The target was a HIRAN domain-containing protein from Azospirillum argentinense, possibly represented by a single domain. The binding site lay mainly across its strands, including Tyr30, His32, Leu55, Gln88 and Leu90, and extended to loops carrying Arg83 and Arg122.

Target sequence: MFEFAILAWKIDYSFTSNPGRFARGPYEEYQHLEVITRLVRPVRHAGKTVTVVLLGKRGTDAILNAPERSADTAPHVGTLTMRGEHRQYLGALPATAVWGLVAALGADKVRAITMNGTALSRGSASIHWISFTDALEPDEDPA

Starting design, a 75-residue minibinder: GNENLYDEVIDLMLSFSKDMEDKEPIVKELKKRVEEHMDPDSKLGKLLIWILDSMLKQIKDYKDDDDDDDDDDDQ

Predicted complex (target, then binder):
Amino acid sequence: MFEFAILAWKIDYSFTSNPGRFARGPYEEYQHLEVITRLVRPVRHAGKTVTVVLLGKRGTDAILNAPERSADTAPHVGTLTMRGEHRQYLGALPATAVWGLVAALGADKVRAITMNGTALSRGSASIHWISFTDALEPDEDPA
Amino acid sequence: GNENLYDEVIDLMLSFSKDMEDKEPIVKELKKRVEEHMDPDSKLGKLLIWILDSMLKQIKDYKDDDDDDDDDDDQ
């Protein structure tokens, strides 16, 4: 499990007319929520700055409810990379969840991020769930 | 499934797990499509290129067989 204290955040949002033959409709938007964090746990990585990138995805339950998912592929919500100075999480949320999170961040009601997934292997972990909380879990360092 | 490049990059990012080396051609092709179809100086173009380059960096790190294990400051 990984735990992060939020230091800062920013949101970039774009709404544009889409002239494209590759688009779903006449309009397109993107959401890029960037959360700057300090890792708190595990202790061996504590103090490292990690950038948490959260992209909004619209209009498809298929990714979140992958009905064709095989037994060989577990659903993921993102990937954590911890390799030298390359420290980031890349993930997606439903677009409506991104806006709710931005509102909570702006109201100072979310101060921590918790992730769980695989162990780091060659500096990467597949994350199976991500949580945003008002505070970090009580600091019960098992010493 | 959309022809929206933003959505395609997100879908690839969320499928980016096992057999990471096998995905390198797919990531490179999608990067080429972003460069060909979007203004690379736009905010969206920059974001998509940055995401794809992050994935290529992860692939390169795996290929280097560099077992940067979990304890780079603990051993």
């Amino acid at each position: 499990m990984f735990e992060f204290a939020i230091l800062a955040w920013k949101i970039d949002y774009s709404f544009t007319s889409n002239p494209g033959r590759f688009a779903r409709g006449p309009y397109e938007e993107y959401q890029h929520l960037e959360v700057i964090t300090r890792l708190v746990r595990p202790v061996r990585h504590a103090g490292k700055t990690v950038t948490v990138v959260l992209l909004g995805k619209r209009g498809t339950d298929a990714i979140l409810n992958a009905p064709e998912r095989s037994a060989d592929t577990a659903p993921h919500v993102g990937t954590l990379t911890m390799r030298g100075e390359h420290r980031q999480y890349l993930g997606a949320l439903p677009a409506t969840a991104v806006w709710g999170l931005v509102a909570a961040l702006g109201a100072d009601k979310v101060r921590a991020i918790t992730m769980n997934g695989t162990a780091l292997s060659r500096g990467s972990a597949s994350i199976h769930w991500i949580s945003f909380t008002d505070a970090l879990e009580p600091d019960e360092d098992p010493a | 499934g959309n022809e929206n490049l933003y959505d395609e990059v997100i879908d690839l990012m969320l499928s980016f797990s096992k057999d990471m080396e096998d995905k390198e051609p797919i990531v490179k092709e999608l990067k080429k499509r972003v460069e060909e179809h979007m203004d690379p100086d736009s905010k969206l173009g920059k974001l998509l290129i940055w995401i794809l380059d992050s994935m290529l960096k992860q692939i390169k790190d795996y290929k280097d067989d560099d077992d940067d294990d979990d304890d780079d400051d603990d051993q």

All structures and outcomes here were computed, and none was measured in an assay. Each mutant carried substitutions in the binder and was compared with the running best, initially the starting design.

## Mutant 1

Aspartate 66, which grazed the target's Arg122, was changed to lysine, and aspartate 68, salt-bridged to its Arg83, to alanine. Predicted stability was essentially unchanged, and neither was kept. Binder Lys66 packed against Arg122, while Ala68 had no steady contact, suggesting that the bridge was dispensable or its loss offset.

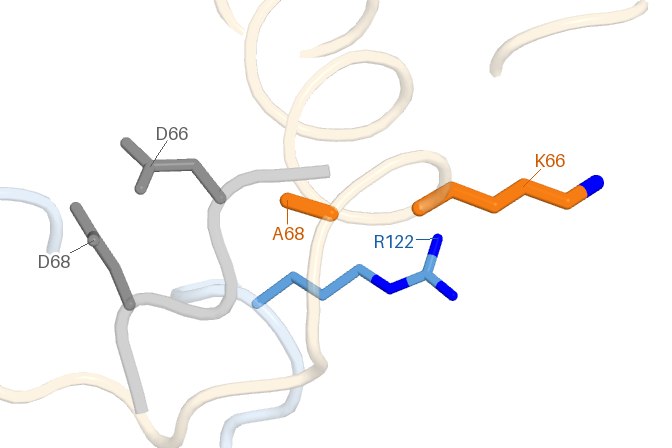
Aspartate 68 to alanine and aspartate 66 to lysine near target Arg122, with the old binder overlaid on the new pose (old side chains gray, new ones orange, target residues blue). In every panel, a dashed line is a polar contact in that particular model; the discussion ignores those that don't recur across predictions.

## Mutant 2

The substitutions were tryptophan 50 to tyrosine, serine 54 to arginine, aspartate 68 to glutamate and aspartate 71 to glutamine. On the target, the tryptophan had packed against Val53 and Leu90, the serine had skimmed His86, Gln88 and Leu90, and the aspartates had respectively bridged to Arg83 and brushed Arg44.

Together they were predicted to stabilize the complex, and this became the running best. Binder Tyr50 lay against the target's His32 and hydrogen-bonded to its Glu34. Binder Arg54 packed on the target's Gln88 and Leu90, hydrogen-bonding to Gln88 through both backbone and side chain. The other two made little contact. Arginine's reach and tyrosine's hydroxyl plausibly suited this partly polar surface, though neither was tested alone.

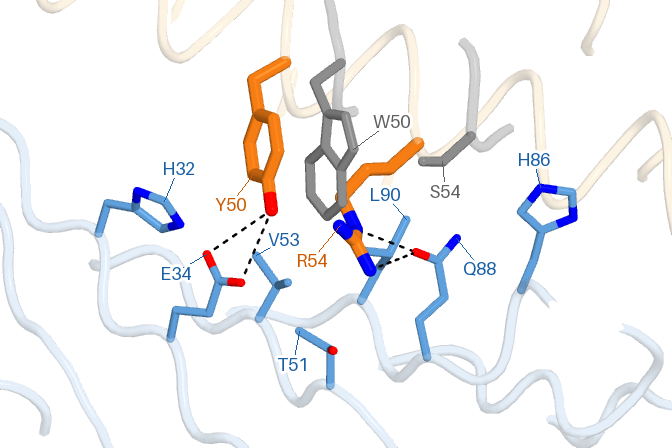
Serine 54 to arginine and tryptophan 50 to tyrosine, with target His32, Glu34, Gln88 and Leu90.

## Mutant 3

Serine 17, hydrogen-bonded to the target's His76 and Ser126, became proline, and lysine 43, resting on its Tyr30, became arginine. The pair was expected to hurt and was dropped. No reliable pose emerged, so contacts could not explain why.

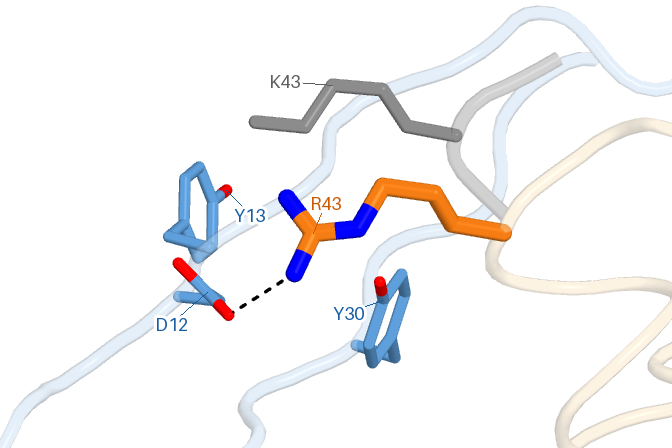
Lysine 43 to arginine, with target Asp12, Tyr13 and Tyr30.

## Mutant 4

Asparagine 2 to glycine accompanied aspartate 11 to glutamate. The asparagine had brushed the target's Ala23 and Arg24, and the aspartate had paired with its Lys57. The predicted effect was neutral, leaving the running best in place. Neither new residue held a contact, so that salt bridge probably contributed little.

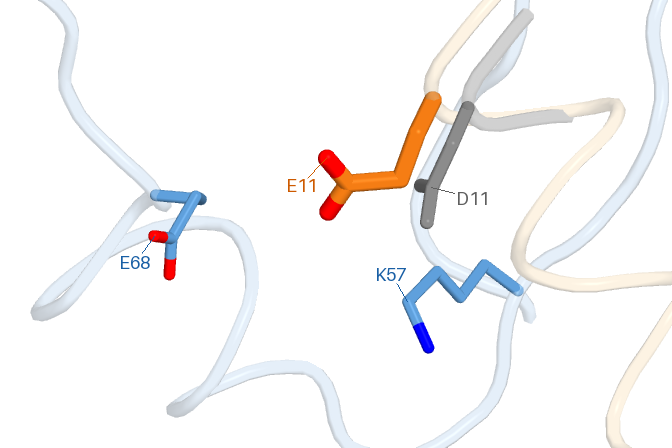
Aspartate 11 to glutamate, with target Lys57 and Glu68.

## Mutant 5

Lysine 43 to arginine returned, now with aspartate 65 to alanine. The lysine had leaned on the target's Tyr30, and the aspartate had scarcely reached its Arg122. These were expected to help and were carried forward. Binder Arg43 formed a salt bridge with the target's Asp12, while Ala65 settled against the target's Arg83 and Arg122. Either could have mattered, since arginine can reach a distant carboxylate and a small methyl group can fit against arginine stems.

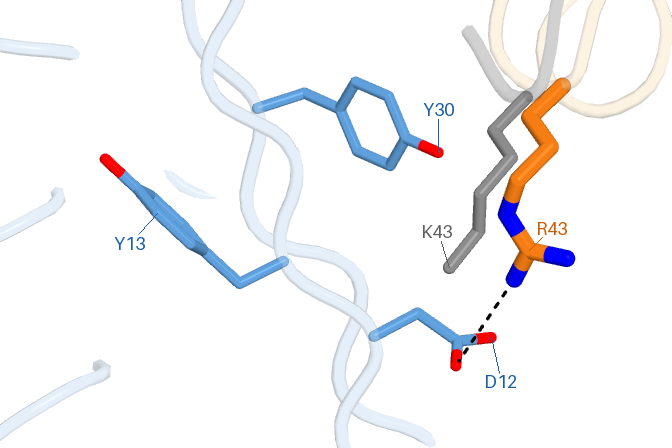
Lysine 43 to arginine beside target Asp12, Tyr13 and Tyr30.

## Mutant 6

Tyrosine 6 became methionine, and aspartate 74, which grazed the target's Arg44, became glutamate. The tyrosine had packed on the target's Tyr30, Leu55 and Gly56 and hydrogen-bonded to the backbone of Gln31 and Gly56. The mutant was predicted to destabilize the complex and was discarded. Binder Met6 still packed but lost the hydrogen bonds, and Glu74 had no lasting contact. Losing the hydroxyl-bearing ring was the likelier cause.

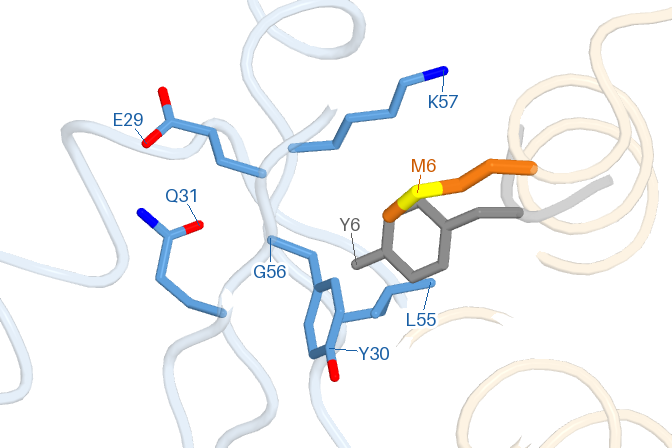
Tyrosine 6 to methionine, with target Tyr30, Gln31, Leu55 and Gly56.

## Mutant 7

This mutant combined methionine 13 to threonine, leucine 44 to methionine, arginine 54 to tyrosine and tyrosine 62 to asparagine. In that order, the originals had contacted the target at Leu55, Leu90 and Gly91; at Tyr30; at Gln88 and Leu90; and at Arg122. The set was expected to hurt badly and was rejected. No dependable pose remained, perhaps because several anchors changed at once.

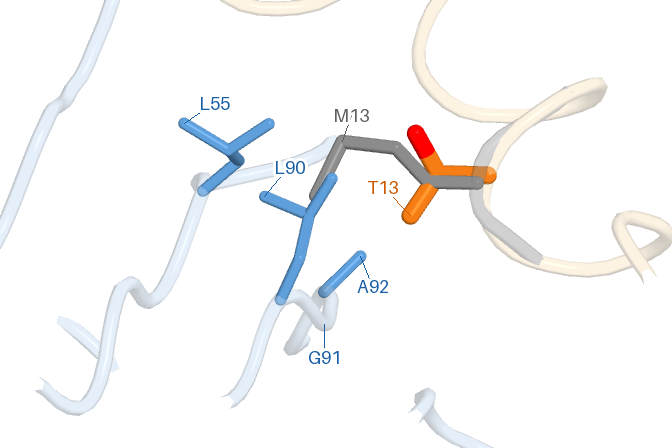
Methionine 13 to threonine, with target Leu55, Leu90, Gly91 and Ala92.

## Mutant 8

Tyrosine 50 went to asparagine, isoleucine 51 to alanine, alanine 65 to arginine and aspartate 74 to lysine. On the target, the tyrosine had bonded to Glu34, the isoleucine had skimmed Val53 and Leu55, the alanine had packed on Arg83 and Arg122, and the aspartate had brushed Arg44.

Severe destabilization was predicted, and nothing was retained. The pose was uncertain, but shrinking two helix residues and placing positive charges near target arginines were both plausible liabilities.

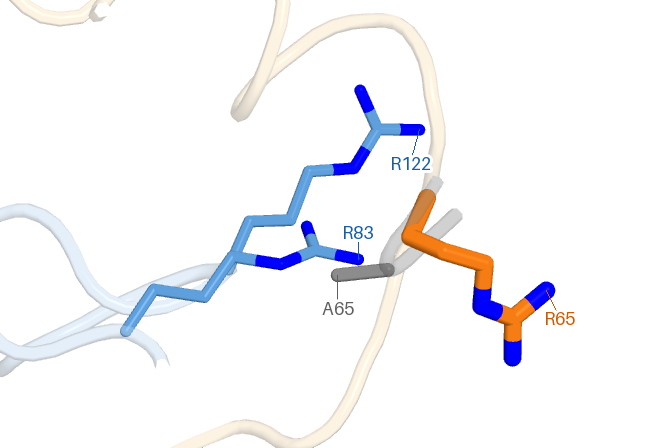
Alanine 65 to arginine, with target Arg83 and Arg122.

## Mutant 9

Glutamate 3, at the fringe of the target's Arg24, became glutamine, and glutamine 58, packed against and hydrogen-bonded to its Thr81, became methionine. Predicted to stabilize the complex, this mutant became the running best.

Binder Met58 spread across the target's Thr79, Thr81, Gln88 and Leu90, where a flexible nonpolar chain may have been worth more than a hydrogen bond. Binder Gln3 could also have contributed, bonding to the target's Glu29 backbone and packing on its Arg58. Meanwhile, binder Tyr6 lost its bond to the target's Gln31.

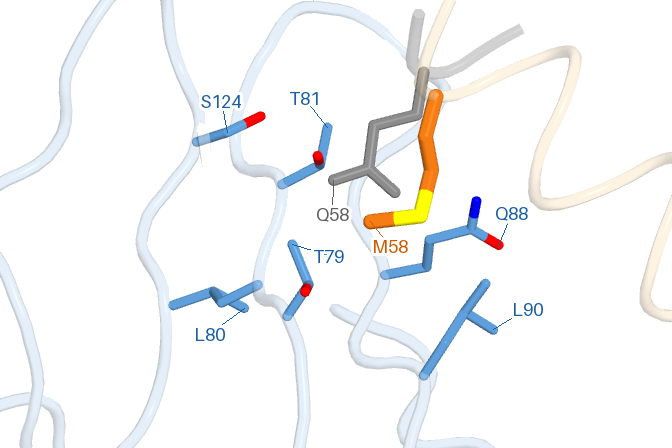
Glutamine 58 to methionine among target Thr79, Thr81, Gln88 and Leu90.

## Mutant 10

Leucine 44, packed on the target's Glu28 and Tyr30, was changed to valine. Aspartate 61, which lay on the target's Arg83 and hydrogen-bonded to its His86, was changed to asparagine. Expected to hurt, the pair was set aside. Binder Val44 reached only Tyr30, Asn61 made no steady contact, and Asn2 and Gln3 lost contacts too. The interface probably suffered from loosening at both ends.

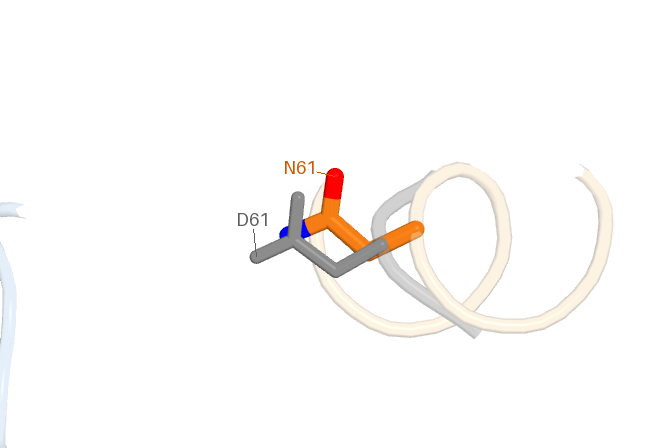
Aspartate 61 to asparagine, with the old binder overlaid on the new pose and no target residue near enough to draw.

## Mutant 11

Lysine 18 and histidine 37 both became arginine. The former had skimmed the target's Ser121, Ser124 and Ser126, the latter its Phe22. The prediction hardly moved, and the running best stood. Binder Arg18 made a backbone hydrogen bond to Ser126 and Arg37 stayed marginal, so an added bond did not guarantee a gain.

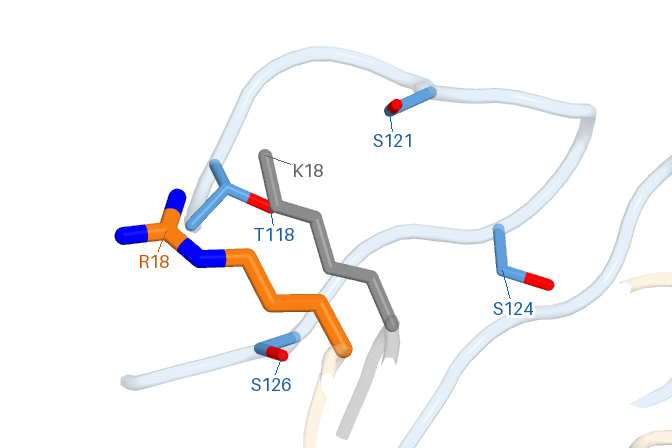
Lysine 18 to arginine, with target Ser121, Ser124 and Ser126.

## Mutant 12

Glycine 1 became methionine, while arginine 43, methionine 58 and aspartate 66 each became leucine. On the target, the glycine and aspartate had grazed Phe22 and Arg122 respectively, the arginine had engaged Asp12 and Tyr30, and the methionine had covered Thr79, Thr81, Gln88 and Leu90.

The combination was predicted to destabilize the complex greatly and was abandoned. No trustworthy pose was found. Leucine cannot form a salt bridge, and its branching may have fitted poorly where methionine had lain.

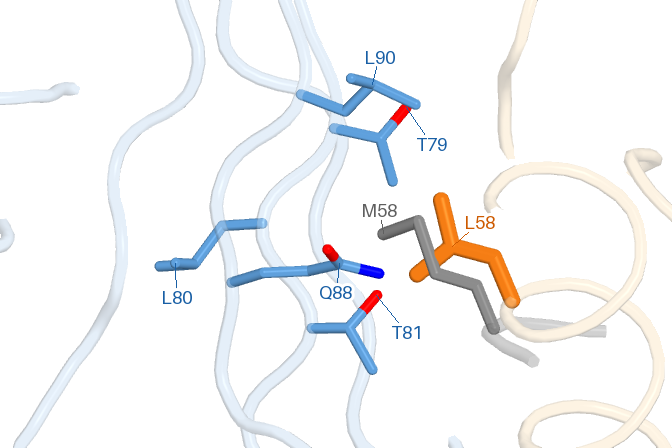
Methionine 58 to leucine, with target Thr79, Thr81, Gln88 and Leu90.

## Mutant 13

The substitutions were glutamate 36 to arginine, leucine 47 to methionine, methionine 55 to glutamate and alanine 65 to leucine. The glutamate had lacked steady contacts. The leucine had packed on the target's Tyr30, His32 and Leu55, the methionine had brushed its Leu90, and the alanine had met its Arg83 and Arg122.

This mutant was expected to hurt substantially and went no further. Without a credible pose, charge near a nonpolar patch and crowding at binder position 65 remained guesses.

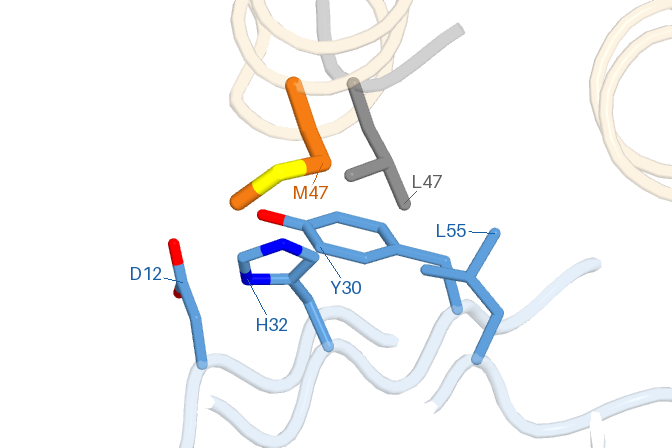
Leucine 47 to methionine, with target Tyr30, His32 and Leu55.

## Mutant 14

Leucine 14 to lysine was paired with serine 17 to threonine. The leucine had packed on the target's Val77 and made a backbone hydrogen bond to its His76, while the serine had skimmed His76, Thr79 and Ser126. Destabilization was predicted, so neither was adopted. Binder Lys14 kept the bond but lost the packing, and Thr17 leaned on His76. The lost packing was a possible, unproven cause.

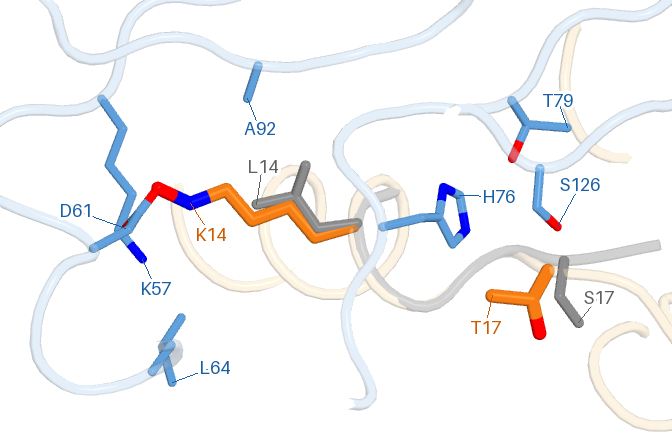
Leucine 14 to lysine and serine 17 to threonine, with target Lys57, His76, Thr79 and Ser126.

## Mutant 15

Leucine 44, against the target's Glu28 and Tyr30, became methionine, and tyrosine 50, engaging its His32 and Glu34, reverted to tryptophan. The mutant was expected neither to help nor to hurt, and was not kept. Binder Met44 added contact with the target's Glu29, while Trp50 shifted to its Val53. Either large aromatic therefore seemed workable at position 50.

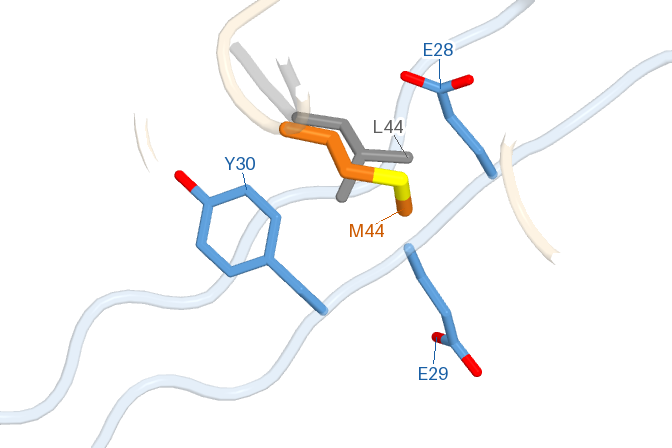
Leucine 44 to methionine, with target Glu28, Glu29 and Tyr30.

## Mutant 16

Aspartate 11 went to threonine, leucine 14 to arginine, leucine 47 to phenylalanine and arginine 54 to lysine. Their respective target partners had been Lys57; His76 and Val77; Tyr30, His32 and Leu55; and Gln88 and Leu90. Predicted stability stayed level, and the running best remained.

Binder Phe47 and Lys54 retained their partners, probably by preserving nonpolar bulk and a long hydrogen-bond donor. Binder Thr11 and Arg14 made little contact, which again argued against needing the Lys57 bridge and cast doubt on lost packing as the explanation for mutant 14.

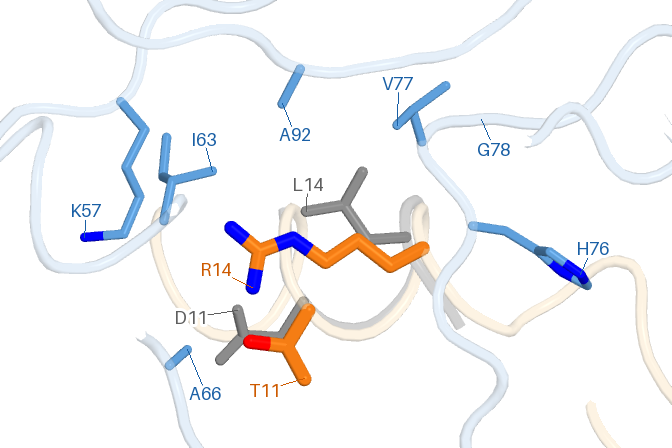
Leucine 14 to arginine and aspartate 11 to threonine, with target Lys57, His76, Val77 and Ala92.

## Mutant 17

Serine 17 to proline reappeared, alongside histidine 37 to asparagine. The serine had only skimmed the target's His76, Thr79 and Ser126, and the histidine its Phe22. The pair was predicted to stabilize the complex and became the running best.

Binder Pro17 packed on Thr79 and Ser126, while Asn37 had no steady contact, so a snug, stiffened loop was the likelier reason. In mutant 3, proline had replaced a serine that was still hydrogen-bonded, which might explain the different outcome.

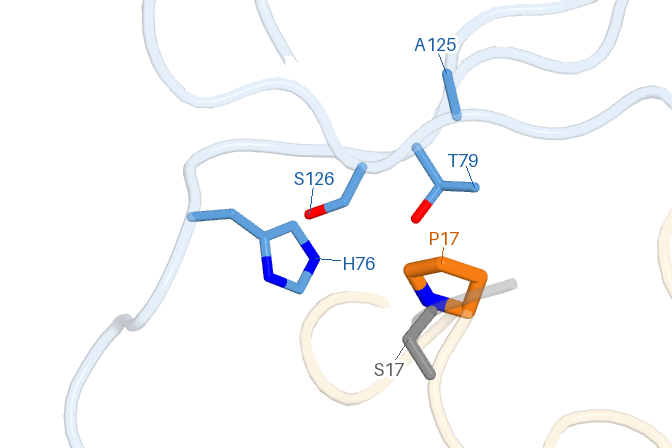
Serine 17 to proline, with target His76, Thr79, Ala125 and Ser126.

## Mutant 18

Lysine 18, with no steady contact, became aspartate, and aspartate 61, lying on the target's Arg83, became valine. No appreciable change was predicted, and neither was carried forward. Binder Val61 packed on the target's Thr81, Arg83 and His86, and Asp18 grazed its His76. Losses elsewhere, including the bridge from binder Glu21 to target Arg122, may have cancelled the gain.

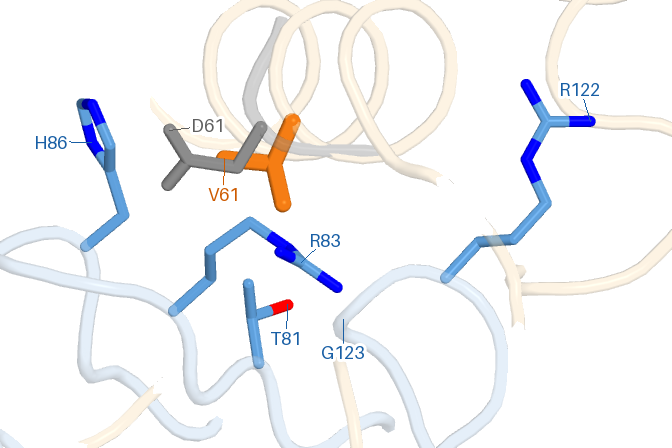
Aspartate 61 to valine, with target Thr81, Arg83 and His86.

## Mutant 19

Isoleucine 10, packed on the target's Leu55 and Lys57, was changed to glutamine, and arginine 54 to threonine. The arginine had lain across the target's Val53, Gln88 and Leu90 and hydrogen-bonded to Gln88. The pair was expected to hurt severely and was rejected.

Binder Gln10 bonded to the target's Gly56 backbone but left Leu55, and Thr54 reached only Leu90. Binder Leu14 and Phe16 also lost backbone bonds. A polar residue over a leucine and a side chain too short for Gln88 probably both weakened the interface.

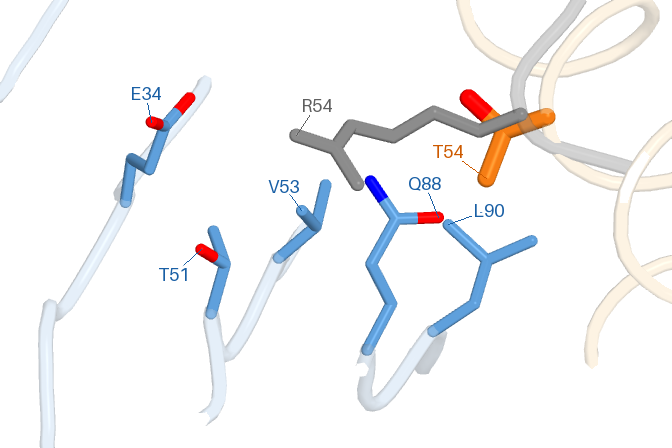
Arginine 54 to threonine, with target Val53, Gln88 and Leu90.

## The final design

Mutant 17 was the overall best, carrying its own substitutions and those of mutants 2, 5 and 9. It was predicted to form a far more stable complex than the starting design, with a confidently modelled interface.

Final sequence: GNQNLYDEVIDLMLSFPKDMEDKEPIVKELKKRVEENMDPDSRLGKLLIYILDRMLKMIKDYKDADDEDDQDDDQ

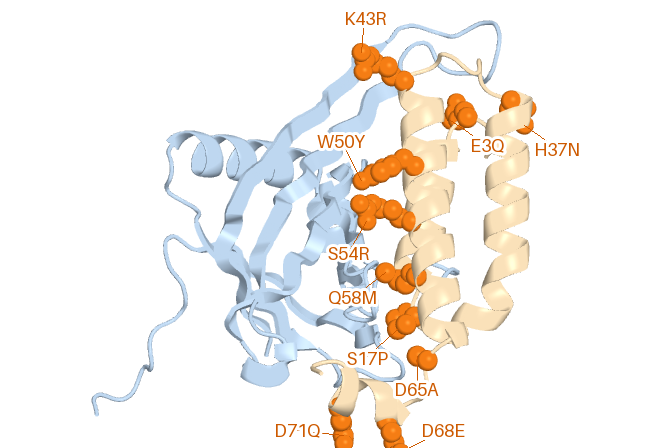
The final complex, with the target pale blue, the binder pale orange and side chains differing from the start as orange spheres.

The predictions favored nonpolar coverage of the target's Tyr30, Leu55 and Leu90, supplied by binder Ile10, Met13, Leu44, Leu47, Ile51 and Met58. They also favored side chains that both packed and hydrogen-bonded: binder Tyr6 at the target's Gly56, and a long arginine or lysine at position 54 facing its Gln88. Binder position 50 suited a large aromatic, position 17 a proline against the target's Thr79 and Ser126, and position 65 a small alanine against its Arg83 and Arg122. The salt bridge from binder Asp11 appeared optional.

Because substitutions came in groups, the warnings were tentative. The predictions argued against shortening binder position 54, removing the tyrosine at 6, making 10 or 13 polar, and putting bulk or positive charge at 65.